# Designing a minibinder against a RelE/ParE family toxin

The target was a type II toxin-antitoxin system RelE/ParE family toxin from an unclassified Zunongwangia.

Target sequence: MAFKILITTEAKVDIAEGVEWYEDKSAGLGEKFLQDLDLQLNYISRFPEHFQTRDTGFREIGLDKFPYVIVYVFKSNNVIILAVFNTYQDPTKKP

Starting binder sequence: SRKRLERFAKILIKRYERAKKRFDKELAKNGLENEEVIESFEAIVEEAIEKLEEALEEENATKVSLFEVYLEGKDELEEKSDEWIEFLKALKEQ

Backbone model:
Amino acid sequence: MAFKILITTEAKVDIAEGVEWYEDKSAGLGEKFLQDLDLQLNYISRFPEHFQTRDTGFREIGLDKFPYVIVYVFKSNNVIILAVFNTYQDPTKKP
Amino acid sequence: SRKRLERFAKILIKRYERAKKRFDKELAKNGLENEEVIESFEAIVEEAIEKLEEALEEENATKVSLFEVYLEGKDELEEKSDEWIEFLKALKEQ
């Protein structure tokens, strides 16, 4: 049984920017980024509470092949994606 | 730019095409191959691609607006895939 994924506008921007950034680096790399993201979204749609809440109150899952984390909450049986954050980025821009 | 937006759309279309391939593989893996279902799912994928292409042609198209259309199509394909697989499993057990 999988819970519904809801992606905020800010997280959609993050994802689109990540896809474009990697595609600029190498043809096909943007799709691989999106594939990795999709695998992690599928995992948290089934196991949203596997990852503990952090001090912020948010949960995180890392991508497998890319240095990114998905920042989310599980609330009212929905998985709400708040940000998709590059782990080399300034942490003060994290939610 | 327009070229970057078109490139982004092509990436999303590739994702739909991979979903079709995964569906066909899943049917074959489970002994559920059915020509009418395979063709019906392909038609749904083609409709999802057409909606993305229409969104790309809108005057105010952005990467976010394309991604939103893509996510809607992705959800439809996943739901229909699950429905077809459940249906075919039930038929096979009769």

All structures and binding effects described here were predicted by computer, not measured in experiments.

Mutant 1. Arg4Pro, in the binder's first helix, was predicted to weaken binding greatly compared with the starting design, the initial reference. Arg4 had formed salt bridges with target Glu20 and Asp24, whereas proline only grazed Glu20. Binder Arg15 also lost its bridge to target Glu31. The missing charge probably mattered, though proline may also have disturbed the helix.

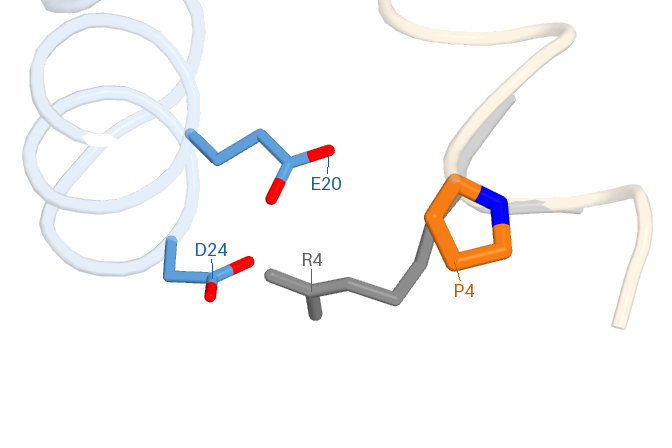
Arg4Pro beside target Glu20 and Asp24, with the old side chain in gray, the new one in orange and target residues in blue. Each close-up shows one of several predicted models, with close polar atoms joined by dashes; the description keeps to bonds found in a majority of the models.

Mutant 2. Arg4Asp, Arg15Lys and Ile49Val together made a far poorer predicted binder, which could not be placed reliably on the target. Ile49, in the second helix, had made no lasting target contact, and Lys15 preserved a positive charge. Suspicion therefore fell on Asp4, which could repel target Glu20 and Asp24, but its effect was not isolated.

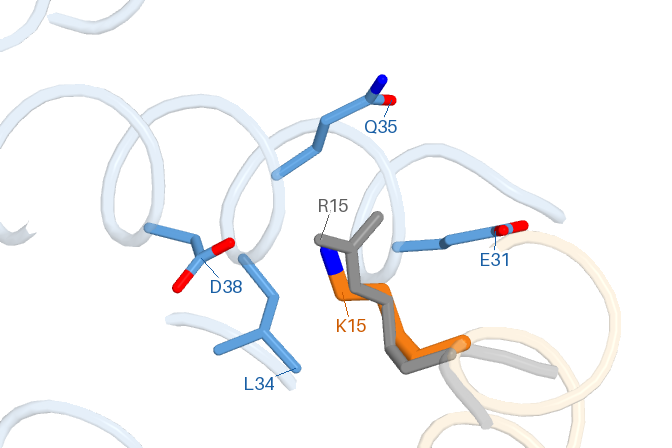
Arg15Lys with target Glu31, Leu34, Gln35 and Asp38.

Mutant 3. Arg15Gln, in the first helix, was predicted to boost binding and became the reference. Arginine had touched target Glu31, Leu34 and Gln35 and formed salt bridges with Glu31 and Asp38. Glutamine kept only the Leu34 contact, while binder Arg18 shifted from target Glu31 to Gln35. These contacts did not readily explain the gain, although exposed salt bridges often contribute little because water competes for the charges.

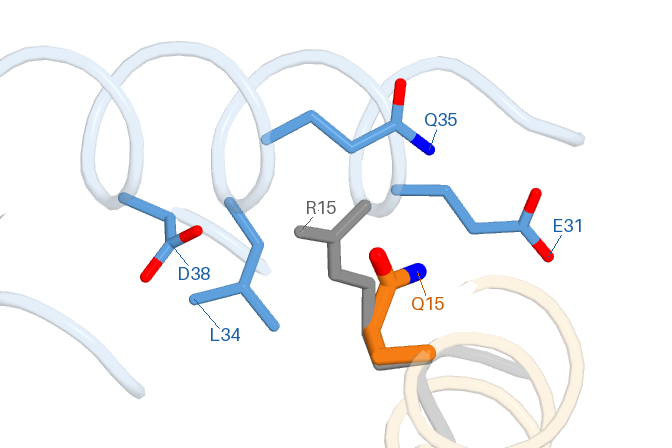
Arg15Gln with target Glu31, Leu34, Gln35 and Asp38.

Mutant 4. Combining Arg7Gln, Phe8Ile and Val64Leu was predicted to diminish binding sharply. In the first helix, Gln7 gave up the salt bridges to target Glu20 and Asp24, and Ile8 lost the ring's contacts with target Ala16 and Val19. In the third, Leu64 reached target Thr9 and Lys12 as well as Val13. The losses may have outweighed that wider reach.

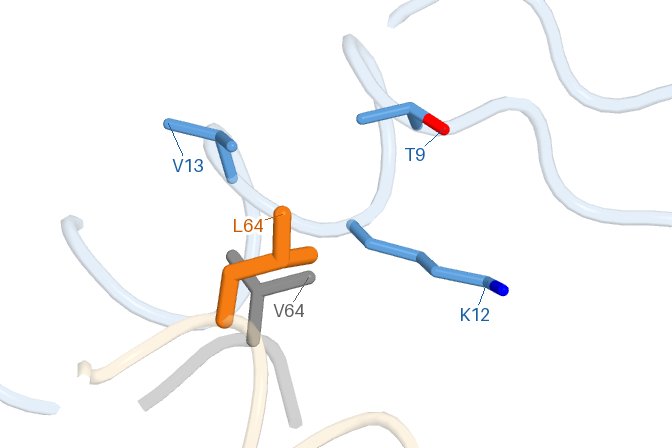
Val64Leu near target Thr9, Lys12 and Val13.

Mutant 5. With Ile11Gln, Lys14Arg and Glu68Asp, the design was a much poorer predicted binder. Gln11 stayed against target Val19 and Glu23 and added hydrogen bonds to Glu23 and the Glu31 backbone. Arg14 lost lysine's salt bridge to target Glu31, while Asp68 kept the one to target Lys12. The new hydrogen bonds perhaps failed to repay the cost of partly burying a polar group, but any of the swaps could have contributed.

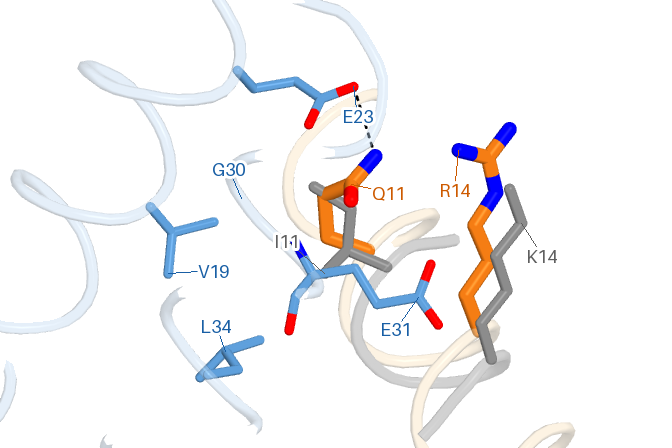
Ile11Gln and Lys14Arg with target Val19, Glu23, Gly30, Glu31 and Leu34.

Mutant 6. Asn30Leu was predicted to leave binding about the same and was not kept. Neither side chain at this first-helix position made a persistent target contact, which probably explained the indifference.

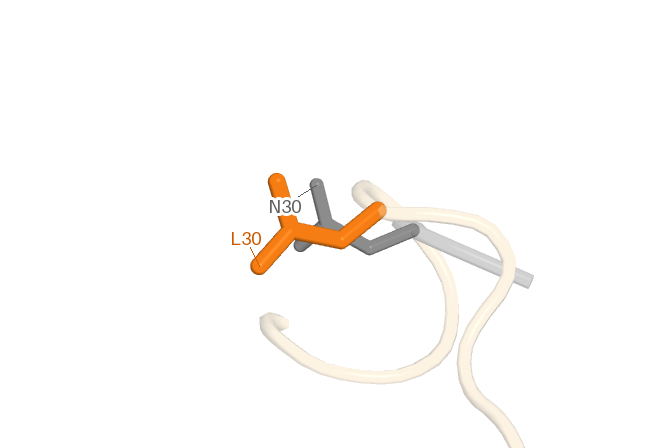
Asn30Leu, with no target residue near enough to be drawn.

Mutant 7. Ile11His, Arg18His and Val64Trp were together predicted to weaken binding severely. No dependable bound arrangement emerged. Ile11 had rested against target Val19, Glu23 and Glu31, Arg18 against target Gln35, and Val64 against target Val13. Rigid rings may have fitted these sites badly, though the blame could not be apportioned.

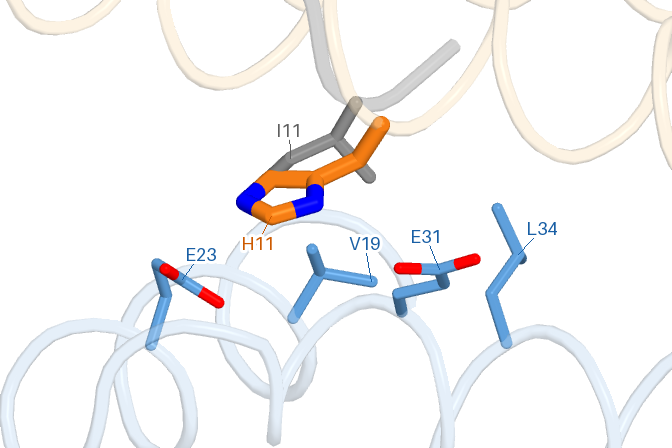
Ile11His among target Val19, Glu23, Glu31 and Leu34.

Mutant 8. Arg18Lys, Val64Ile and Lys74Ala yielded a far poorer predicted binder. Lys18 still met target Gln35, and Ile64 touched target Lys12 in addition to Val13. Ala74, in the third helix, lost the salt bridge to target Asp38. That was the most evident loss, although it was not tested separately here.

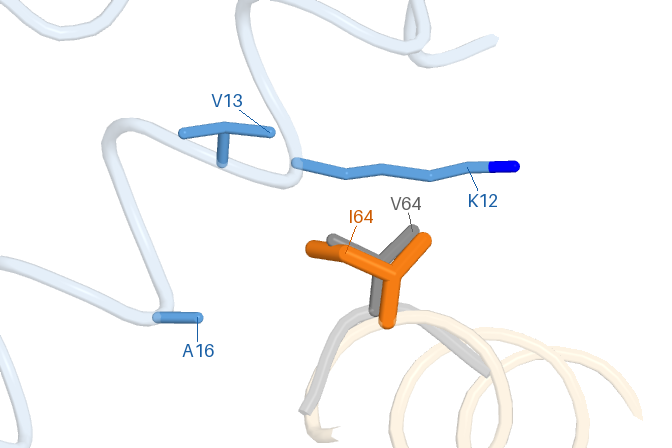
Val64Ile near target Lys12, Val13 and Ala16.

Mutant 9. The third-helix swap Phe67Trp was predicted to diminish binding greatly. Tryptophan touched target Lys12, Ile15 and Leu34, just as phenylalanine had. However, binder Arg4, Arg7 and Phe8 all lost interactions with target Glu20, which paired with binder Lys63 instead. The larger ring may have nudged the first helix out of position.

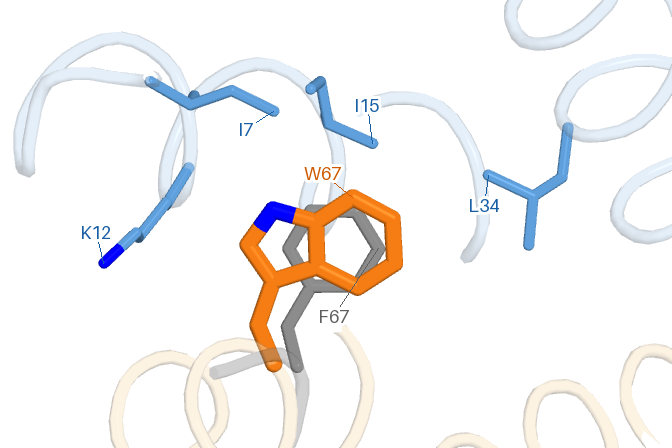
Phe67Trp with target Ile7, Lys12, Ile15 and Leu34.

Mutant 10. Phe67Leu was predicted to strengthen binding, and it joined Gln15 in the reference. Leucine stayed against target Lys12 and Ile15 but no longer reached Leu34, while binder Lys74 settled against its salt-bridge partner, target Asp38. The order of leucine over phenylalanine over tryptophan suggested that a smaller hydrophobic side chain let the binder seat more comfortably.

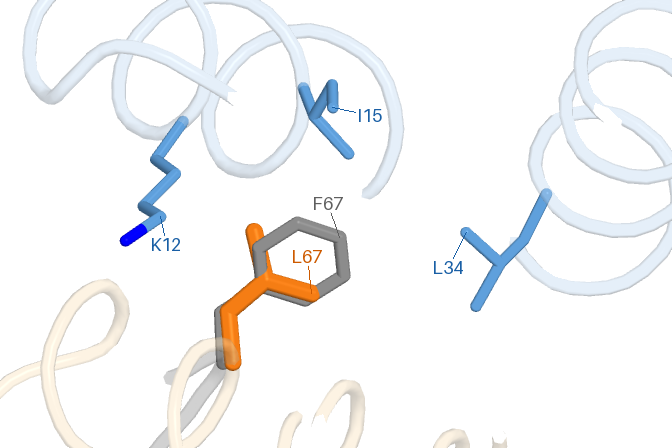
Phe67Leu with target Lys12, Ile15 and Leu34.

Mutant 11. Lys25Glu, Lys74Arg and Glu78Asn gave a better predicted binder, and all were carried into the reference. Arg74 kept the salt bridge to target Asp38, leaned on Leu41 and hydrogen-bonded to Asn42. Asn78 removed a negative charge near Asp38, while Glu25 made no sustained target contact. Elsewhere, binder Arg22 paired with Asp38, and binder Gln15 and Arg18 gained interactions with target Gln35. Better charge matching around Asp38 plausibly helped, but no single swap could be credited.

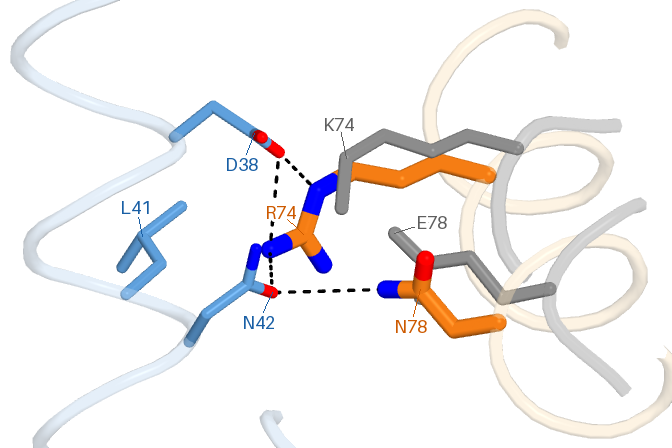
Lys74Arg and Glu78Asn beside target Asp38, Leu41 and Asn42.

Mutant 12. Lys63Tyr, in the third helix, left predicted binding essentially unchanged, so the reference stood. Tyrosine kept lysine's contact with target Glu20, hydrogen-bonded to it and reached target Ala16. Binder Val64 meanwhile lost touch with target Val13, possibly offsetting those gains.

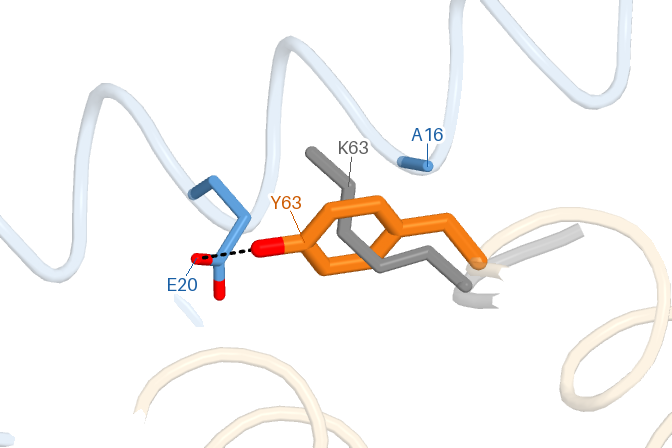
Lys63Tyr near target Ala16 and Glu20.

Mutant 13. Arg74Leu was predicted to weaken binding substantially. Leucine lay against target Asp38 but offered no salt bridge, and the interactions with target Leu41 and Asn42 disappeared. Binder Arg22 also lost its bridge to Asp38. A new hydrogen bond from binder Tyr70 to that aspartate apparently could not stand in for the positive partners.

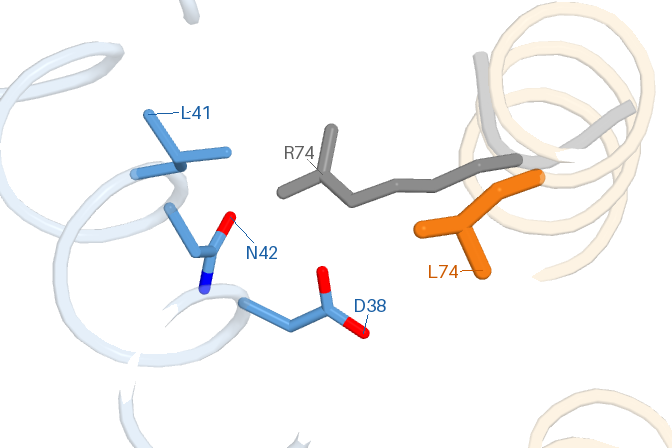
Arg74Leu beside target Asp38, Leu41 and Asn42.

Mutant 14. Ile11Arg produced a far poorer predicted binder, with no trustworthy placement on the target. Target Glu23 and Glu31 might have seemed to invite a positive charge, but isoleucine had fitted against both and against Val19. The site probably favored a compact, nonpolar side chain despite its acidic surroundings.

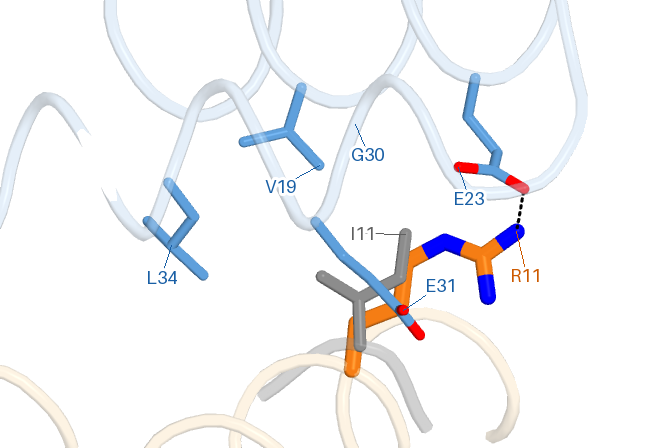
Ile11Arg among target Val19, Glu23, Gly30, Glu31 and Leu34.

Mutant 15. Leu12Phe, in the first helix, made no appreciable difference to predicted binding and was set aside. The ring rested on target Leu34, which leucine had only brushed. However, binder Arg7 lost its bridge to target Glu20, and binder Gln15 and Arg18 lost interactions with target Gln35, so the changes may have cancelled out.

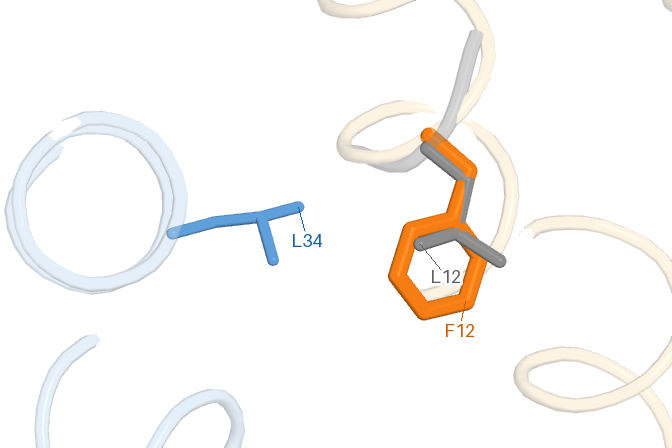
Leu12Phe next to target Leu34.

Mutant 16. Lys14Ser was predicted to bind about as well as the reference, which stayed in place. Serine replaced the salt bridge to target Glu31 with a hydrogen bond, and binder Gln15 gained one to the Glu31 backbone. A positive charge thus seemed dispensable at position 14.

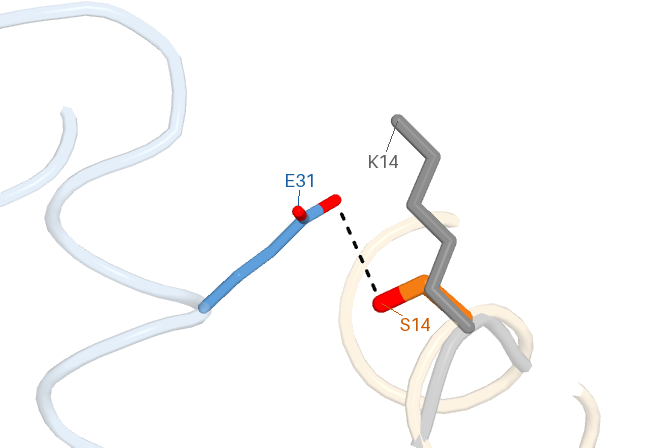
Lys14Ser next to target Glu31.

Mutant 17. Together, Arg7Gln, Ile11Pro and Arg74Gln were predicted to diminish binding steeply. Gln7 lost hold of target Glu20, Glu23 and Asp24, and Gln74 scarcely reached target Asp38. Pro11 kept isoleucine's neighbors and added target Gly30, but proline tends to distort a helix. Lost salt bridges and backbone strain could both have contributed.

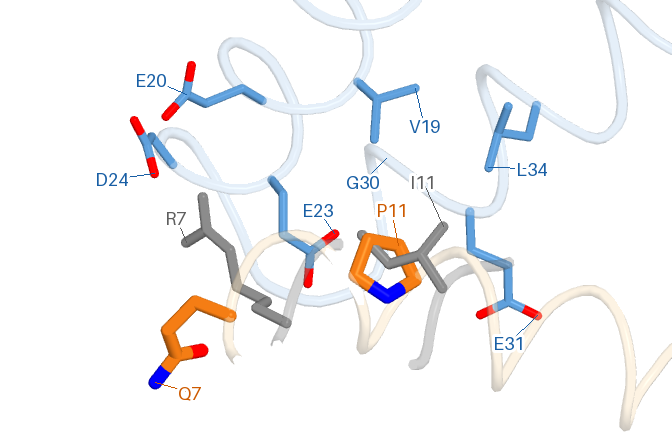
Ile11Pro and Arg7Gln with target Val19, Glu20, Glu23, Asp24, Gly30, Glu31 and Leu34.

Mutant 18. Arg74Ala made a much poorer predicted binder. Alanine kept none of arginine's interactions with target Asp38, Leu41 and Asn42. As with leucine, binder Arg22 lost its bridge to Asp38 while binder Tyr70 gained a hydrogen bond there. The repeated pattern suggested that this position needed both reach and positive charge.

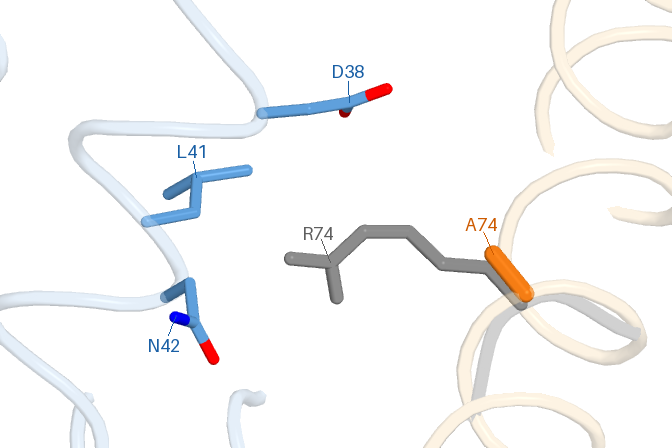
Arg74Ala beside target Asp38, Leu41 and Asn42.

Mutant 19. Gln15Arg, Leu67Phe and Asn78Leu were predicted to weaken binding and were not adopted. Arg15 regained its contact with target Glu31 and its bridge to Asp38, Phe67 again reached target Leu34, and Leu78, like asparagine, only skimmed target Asn42. Binder Arg22 lost its Asp38 bridge, and binder Arg18 its hydrogen bond to target Gln35. Undoing the earlier favorable swaps at 15 and 67 was a likely cause, although Leu78 could not be cleared.

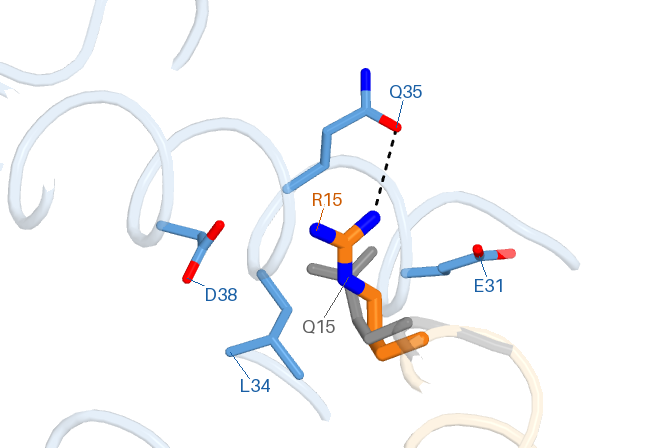
Gln15Arg with target Glu31, Leu34, Gln35 and Asp38.

The best design overall was mutant 11, a far better predicted binder than the start. It carried Arg15Gln, Lys25Glu, Phe67Leu, Lys74Arg and Glu78Asn.

Final binder sequence: SRKRLERFAKILIKQYERAKKRFDEELAKNGLENEEVIESFEAIVEEAIEKLEEALEEENATKVSLLEVYLEGRDELNEKSDEWIEFLKALKEQ

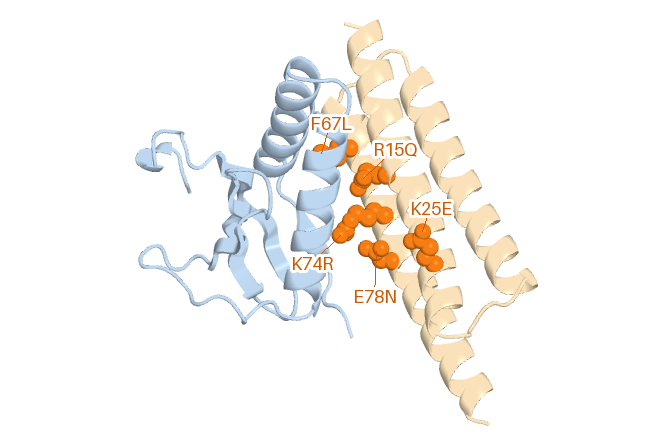
The whole final complex, with the target in pale blue, the binder in pale orange and side chains that differ from the start as orange spheres.

The predictions favored a binder whose first and third helices presented a hydrophobic center flanked by positive charges. At the center, binder Phe8 and Ile11 covered the area around target Val19, while binder Val64, Leu67 and Leu71 met target Val13, Ile15 and Ile7, respectively, and binder Glu68 paired with target Lys12. On one flank, binder Arg4 and Arg7 bridged to target Glu20 and Asp24. On the other, binder Arg22 and Arg74 engaged target Asp38, with neutral Asn78 nearby. Single swaps supported isoleucine over arginine at 11, glutamine over arginine at 15, leucine over larger rings at 67, and arginine over leucine or alanine at 74. Positions 12, 14, 30 and 63 each tolerated a swap.

The predictions argued against proline in the first helix, extra bulk at 67, and removing positive charge from 4, 7 or 74, although the evidence at 7 came only from combined swaps, as did that against enlarging Val64. Added contacts alone did not ensure stronger predicted binding, which seemed to depend more on suiting each side chain's size and charge to its site.